Biochemist: The target is a bacterial CSD domain-containing protein: MPPRAAGTVRWFDGSRGYGYIRSENGQEIFVHYTSIMGGGIQNLHEGDRVEFALEETVRGLQATQVVRLN

The starting binder is an antibody Fv, with heavy and light variable domains: VH: EVQLVQSGAEVKKPGESLKISCKGSGYTFTNSHIGWVRQMPGKGLEWMGDIDPKISFITYSEKFKVQVTISADKSISTAYLQWSSLKASDTAMYYCARLTLVLRNGKPELLVYWGQGTLVTVSS VL: DIVMTQTPLSLSVTPGQPASISCRSSQSLLSSDGNTYLHWYLQKPGQSPQLLIYKVSNRASGVPDRFSGSGSGTDFTLKISRVEAEDVGVYYCSQINFFSGTFGQGTKVEIK

Where do they meet?

Structural biologist: Around the target's loop from Thr57 to Gly60, and on strands carrying Tyr18, Glu28, Phe30, His32, Glu56 and Leu61. Target residues have no prefix; binder residues take H: or L: and are numbered sequentially along each chain. Every structure and binding effect we discuss is computed, not measured. Each step is compared with the parent, the best design so far.

Biochemist: What happens with H:p.His33Asn, H:p.Val102Thr and L:p.Phe98Arg?

Structural biologist: The design ranks far worse. In the parent, H:His33 in CDR-H1 rests against Val58 and Arg59, L:Phe98 in CDR-L3 covers Phe30, Arg59 and Gly60, and H:Val102 in CDR-H3 has no lasting contact. The variant cannot be placed reliably, so contacts don't reveal which swap hurts.

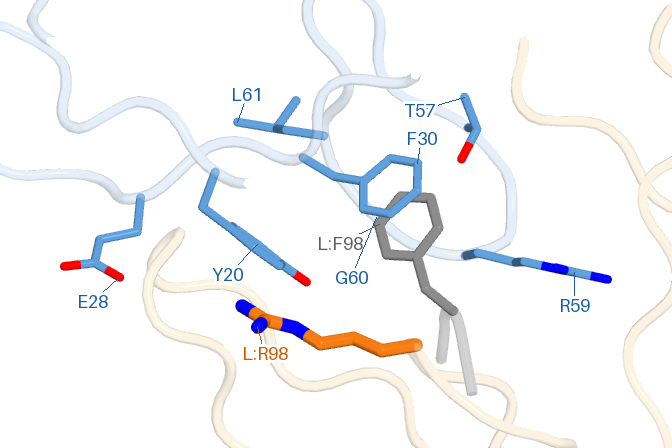
L:p.Phe98Arg overlaid on the parent's pose near Phe30 and Arg59, with the old side chain gray, the new one orange and target residues blue. Each close-up shows one of several predicted models, with close polar atoms joined by dashes; the text goes by what most predictions agree on, which may be fewer bonds.

Biochemist: And H:p.Phe57His, L:p.Asn35Arg and L:p.Phe98Met?

Structural biologist: That ranks about the same, so the parent stays. L:Arg35 in CDR-L1 turns a glancing contact with Glu56 into a salt bridge, and methionine keeps L:Phe98's partners. In CDR-H2, H:His57 keeps Phe30 but trades Tyr18 and Arg59 for His32. Backbone hydrogen bonds from H:Asp50 to Arg59 and L:Ser32 to Glu28 disappear, so gains and losses may cancel.

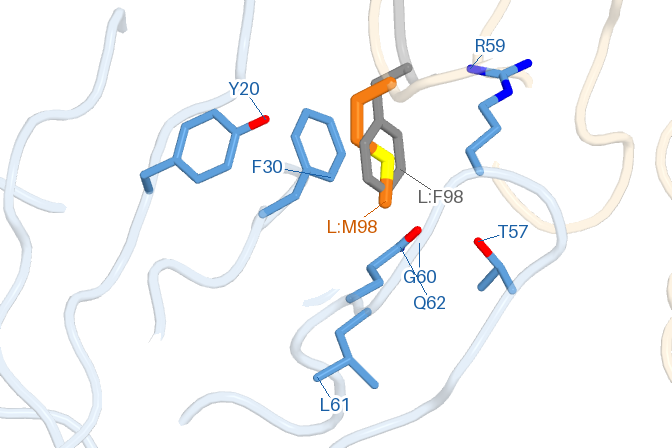
L:p.Phe98Met beside the target's Phe30, Arg59 and Gly60.

Biochemist: What about H:p.Asp50Gly, H:p.Ile55Phe and H:p.Leu99Phe?

Structural biologist: It ranks worse, with no dependable model of the complex. Glycine removes the carboxylate that pairs with Arg59. The phenylalanines add bulk where H:Ile55 meets His32 and Thr34 and where H:Leu99 meets Val58. Either lost charge pairing or crowding could be responsible.

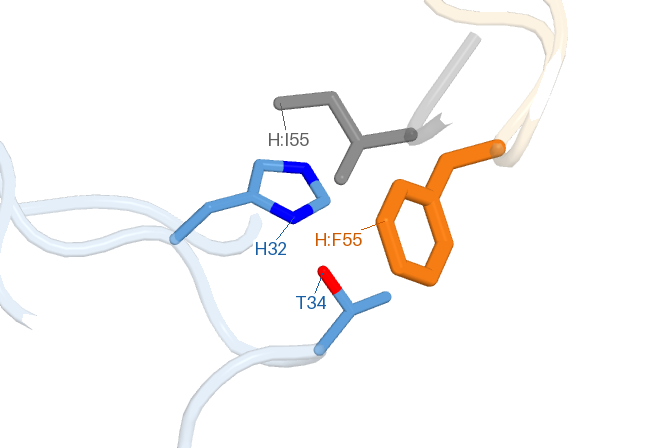
H:p.Ile55Phe overlaid on the parent's pose near His32 and Thr34.

Biochemist: How do H:p.Pro108Lys and L:p.Asp33Ser fare?

Structural biologist: This design ranks far better and becomes the parent. Where proline in CDR-H3 simply lies against Glu56, H:Lys108 hydrogen-bonds to that residue's backbone. In CDR-L1, L:Ser33 stays against Leu61 but gives up aspartate's hydrogen bonds to Gln27 and the Leu61 backbone. L:Tyr37 gains contact with Glu56, and L:Ser32 with Gln27, though its backbone pairing with Glu28 goes. Both swaps make the binder more positive, which may suit a site containing Glu28 and Glu56, but neither can take sole credit.

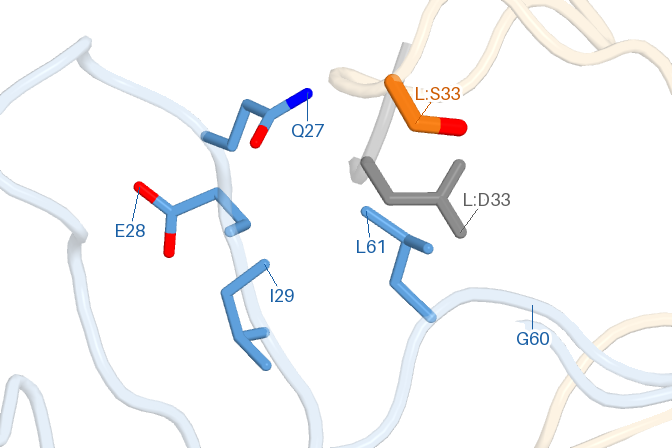
L:p.Asp33Ser with the target's Gln27, Glu28 and Leu61.

Biochemist: What comes of H:p.Leu110Phe, L:p.Tyr37Glu and L:p.Asn97Glu?

Structural biologist: The result ranks far worse, and its placement is uncertain. The parent's L:Tyr37 hydrogen-bonds to Glu56 and also lies against Val58 and Gly60, while H:Leu110 only grazes Val58 and L:Asn97 grazes Arg59. Replacing the tyrosine ring with an acid beside Glu56 is a plausible cause, though it isn't isolated.

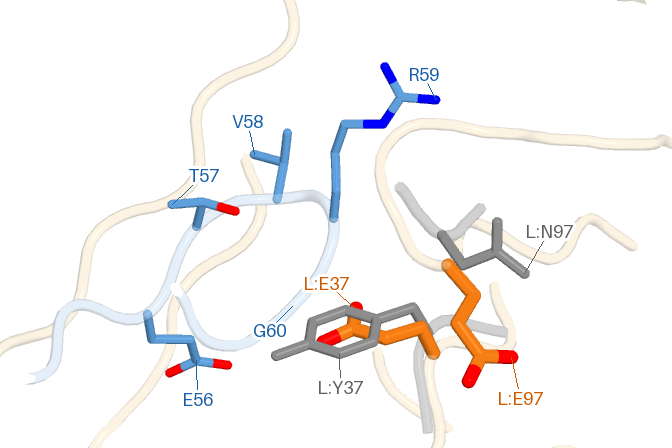
L:p.Tyr37Glu and L:p.Asn97Glu overlaid on the parent's pose, alongside Glu56 through Gly60.

Biochemist: And H:p.His33Ala, L:p.Ser32Ile and L:p.Phe98Pro?

Structural biologist: Together they rank far worse. H:Ala33 loses histidine's hold on Val58 and Arg59. L:Ile32 touches Glu28 but lacks serine's hydrogen bond to its backbone. L:Pro98 keeps Phe30 while losing Arg59, Gly60 and Leu61, and the hydrogen bond from H:Thr59 to Arg59 goes too. The target loop seems less well enclosed, despite H:Leu110 settling against Val58.

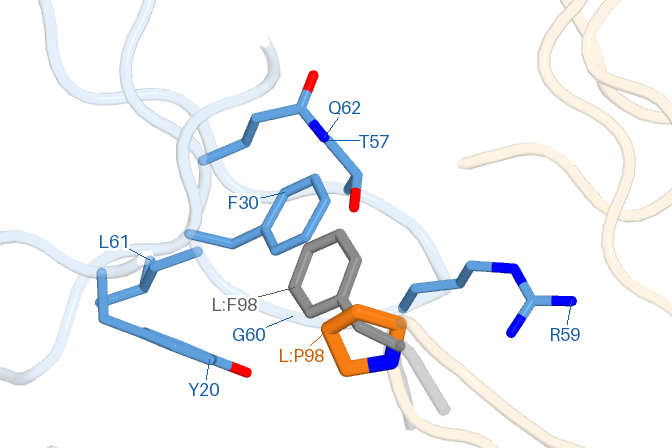
L:p.Phe98Pro near Phe30, Arg59, Gly60 and Leu61.

Biochemist: Where do H:p.Phe57Leu, L:p.Phe98Gln and L:p.Phe99Tyr land?

Structural biologist: They rank worse. H:Leu57 retains His32 but loses Tyr18 and Phe30, and L:Tyr99 retains Tyr20 but loses those same rings. L:Gln98 adds hydrogen bonds to Arg59, Leu61 and Gln62, which apparently fail to offset the lost aromatic packing.

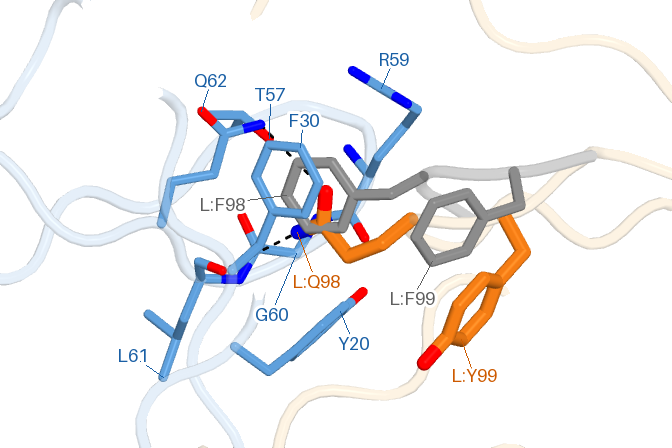
L:p.Phe98Gln and L:p.Phe99Tyr with Tyr20, Phe30, Arg59 and Gln62.

Biochemist: What about H:p.Val102Ile, L:p.Ser31Glu and L:p.Phe98Met?

Structural biologist: That step ranks better, and all three swaps carry forward. L:Met98 gives up Leu61, keeps Phe30, Arg59 and Gly60, and adds a backbone-to-backbone hydrogen bond with Arg59. Its flexibility may help the backbones approach. L:Glu31 just brushes Arg59 and Gly60, where serine has no lasting contact, and may add charge attraction. H:Ile102, like valine, has no regular partner. Methionine also appears in the earlier tie, so its benefit alone is unproven.

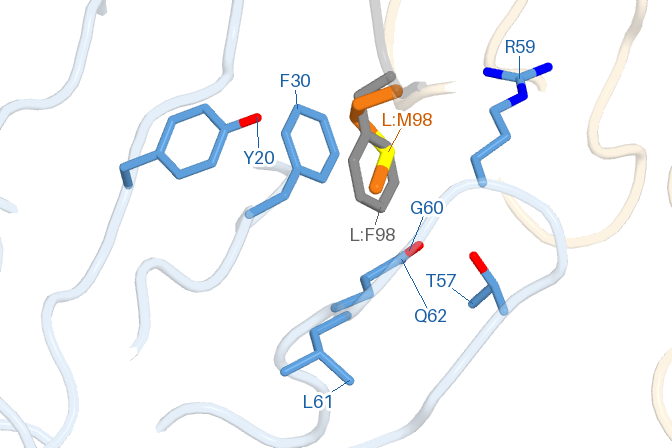
L:p.Phe98Met among Phe30, Arg59, Gly60 and Leu61.

Biochemist: How about L:p.Lys55Gly, L:p.Ile96Asp and L:p.Met98Ile?

Structural biologist: This variant ranks far worse. Glycine removes the CDR-L2 salt bridge to Glu56, and H:Lys108 loses its hydrogen bond there too. L:Asp96 still lies against Arg59 but forms no salt bridge, while L:Ile98 reproduces methionine's contacts. The losses at Glu56 look the likeliest explanation, perhaps along with the cost of burying an unpaired acid.

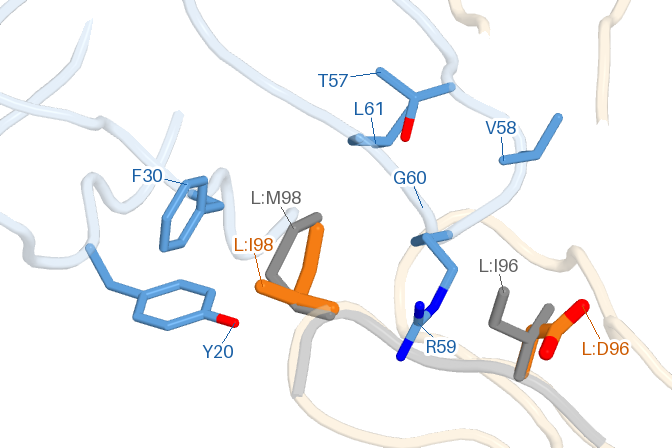
L:p.Met98Ile and L:p.Ile96Asp beside Phe30, Arg59 and Gly60.

Biochemist: And H:p.His33Asn, H:p.Pro53Leu and H:p.Leu111Lys?

Structural biologist: The combination ranks better and is the new parent. H:Asn33 keeps Val58 but drops histidine's packing and hydrogen bond with Arg59. The other swapped positions have no persistent target contact before or after. However, H:Asp52 gains a hydrogen bond to Gln62, possibly because replacing the neighbouring proline lets CDR-H2 adjust. Asparagine, also present in the first step, is evidently tolerated in this setting.

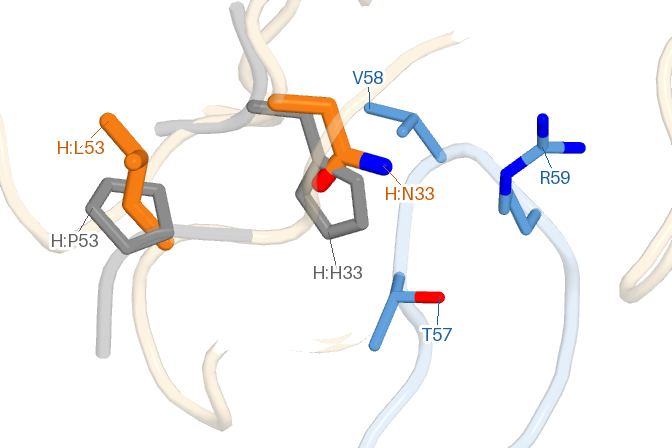
H:p.His33Asn and H:p.Pro53Leu with Thr57, Val58 and Arg59.

Biochemist: What do H:p.Ile55Leu and L:p.Phe99Val do?

Structural biologist: They rank worse than the parent. H:Leu55 preserves the His32 contact, but the small L:Val99 reaches only Tyr18, whereas phenylalanine also spans Tyr20 and Phe30. Reduced coverage of that aromatic patch probably matters, and the bond from H:Asp52 to Gln62 is lost as well.

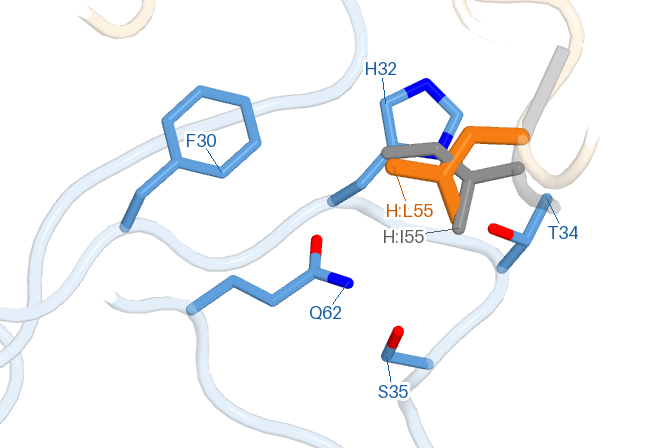
H:p.Ile55Leu near the target's His32 and Thr34.

Biochemist: What happens with H:p.Leu99Phe, L:p.Tyr37Phe and L:p.Phe99Arg?

Structural biologist: That design ranks far worse. H:Phe99 still meets Val58. Without the hydroxyl, L:Phe37 loses the Glu56 hydrogen bond and lies along Val58, Arg59 and Gly60. L:Arg99 keeps only Tyr20 of the aromatic patch, and H:Asp52 lets go of Gln62. These losses appear to outweigh new packing by H:Asp50 against Arg59 and H:Lys108 against Glu56.

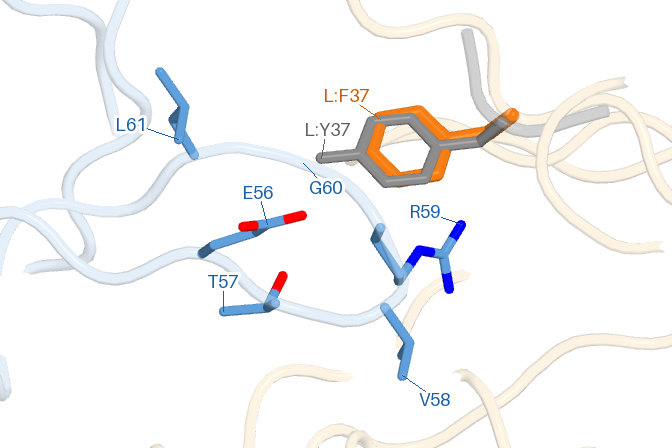
L:p.Tyr37Phe alongside Glu56, Val58, Arg59 and Gly60.

Biochemist: And H:p.Lys108Leu with L:p.Met98Arg?

Structural biologist: The pair ranks about level with the parent, which stays. H:Leu108 replaces the hydrogen bond to Glu56's backbone with packing. L:Arg98 keeps Phe30 and Arg59, including the backbone pairing, and hydrogen-bonds to Gln62 and the backbones of Gly60 and Leu61. That may compensate for lysine's bond and for H:Asp52 losing Gln62. Arginine can therefore fit here, despite the first step.

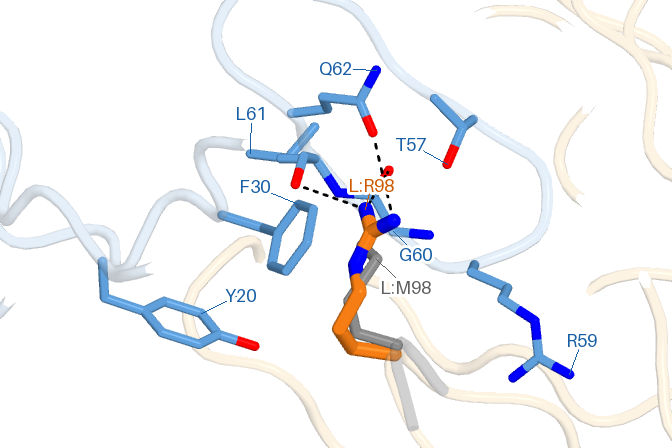
L:p.Met98Arg with Phe30, Arg59, Gly60, Leu61 and Gln62.

Biochemist: How do H:p.Asp52Asn, L:p.Ser32Lys and L:p.Ser100Asp fare?

Structural biologist: This step ranks worse. H:Asn52 only skims Gln62, without aspartate's hydrogen bond. L:Ser32 nestles against Gln27 and Glu28 and bonds to the latter's backbone, whereas the long lysine scarcely engages that strand. L:Asp100 preserves the backbone hydrogen bond to Arg59, so the other swaps seem likelier causes.

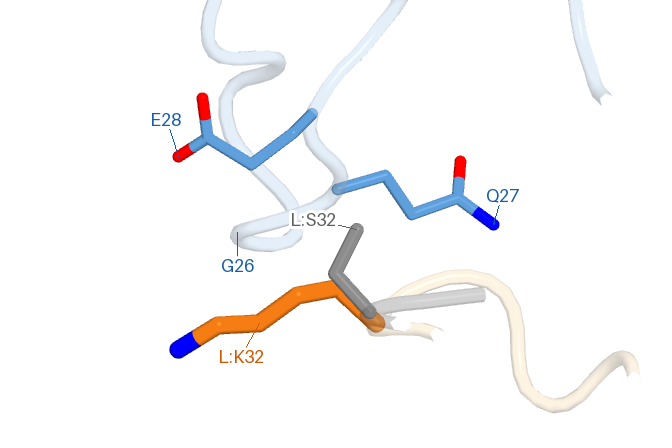
L:p.Ser32Lys beside Gly26, Gln27 and Glu28.

Biochemist: What about L:p.Ile96Trp and L:p.Phe99Trp?

Structural biologist: The tryptophans rank worse. L:Trp96 still meets Arg59, and L:Trp99 keeps Tyr18, Tyr20 and Phe30 while adding a hydrogen bond to Tyr20. The contacts don't explain the decline.

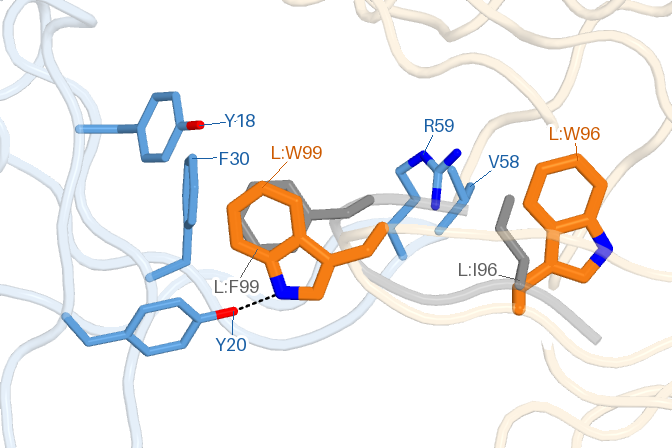
L:p.Phe99Trp and L:p.Ile96Trp with Tyr18, Tyr20, Phe30 and Arg59.

Biochemist: Which design is best overall?

Structural biologist: The one combining H:p.Pro108Lys and L:p.Asp33Ser; H:p.Val102Ile, L:p.Ser31Glu and L:p.Phe98Met; and H:p.His33Asn, H:p.Pro53Leu and H:p.Leu111Lys. It ranks far better than the start, and its interface is predicted with confidence.

Its sequence is: VH: EVQLVQSGAEVKKPGESLKISCKGSGYTFTNSNIGWVRQMPGKGLEWMGDIDLKISFITYSEKFKVQVTISADKSISTAYLQWSSLKASDTAMYYCARLTLILRNGKKELKVYWGQGTLVTVSS VL: DIVMTQTPLSLSVTPGQPASISCRSSQSLLESSGNTYLHWYLQKPGQSPQLLIYKVSNRASGVPDRFSGSGSGTDFTLKISRVEAEDVGVYYCSQINMFSGTFGQGTKVEIK

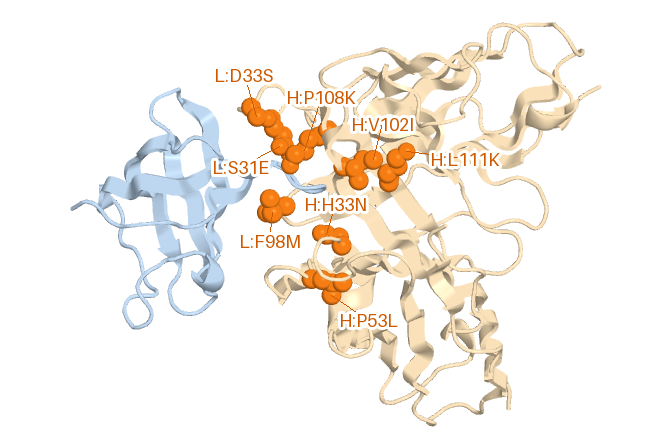
The whole final complex, with the target pale blue, the binder pale orange and side chains that differ from the start as orange spheres.

Biochemist: So what does this target want from a binder?

Structural biologist: Because the swaps come in groups, individual preferences are inferences. The predictions favor enclosing the target loop, with H:Leu99 and H:Leu101 against Val58, the acidic H:Asp50 paired with Arg59, and the CDR-L3 backbone hydrogen-bonding to that arginine. At L:98, a side chain reaching both Phe30 and Arg59 suits, such as methionine or arginine.

Around Glu56, they favor positive charge and hydrogen-bond donors, notably L:Lys55 and L:Tyr37, with H:Lys108 apparently more replaceable. Phenylalanines at H:57 and L:99 cover the aromatic patch of Tyr18, Tyr20 and Phe30. Small, polar L:Ser32 and L:Ser33 fit beside Glu28 and Leu61, and H:Asp52 supplies a partner for Gln62.

The predictions disfavor designs that remove the salt bridges, replace L:Tyr37, enlarge L:Ser32, put proline at L:98, uncover the aromatic patch, or place tryptophans at both L:96 and L:99.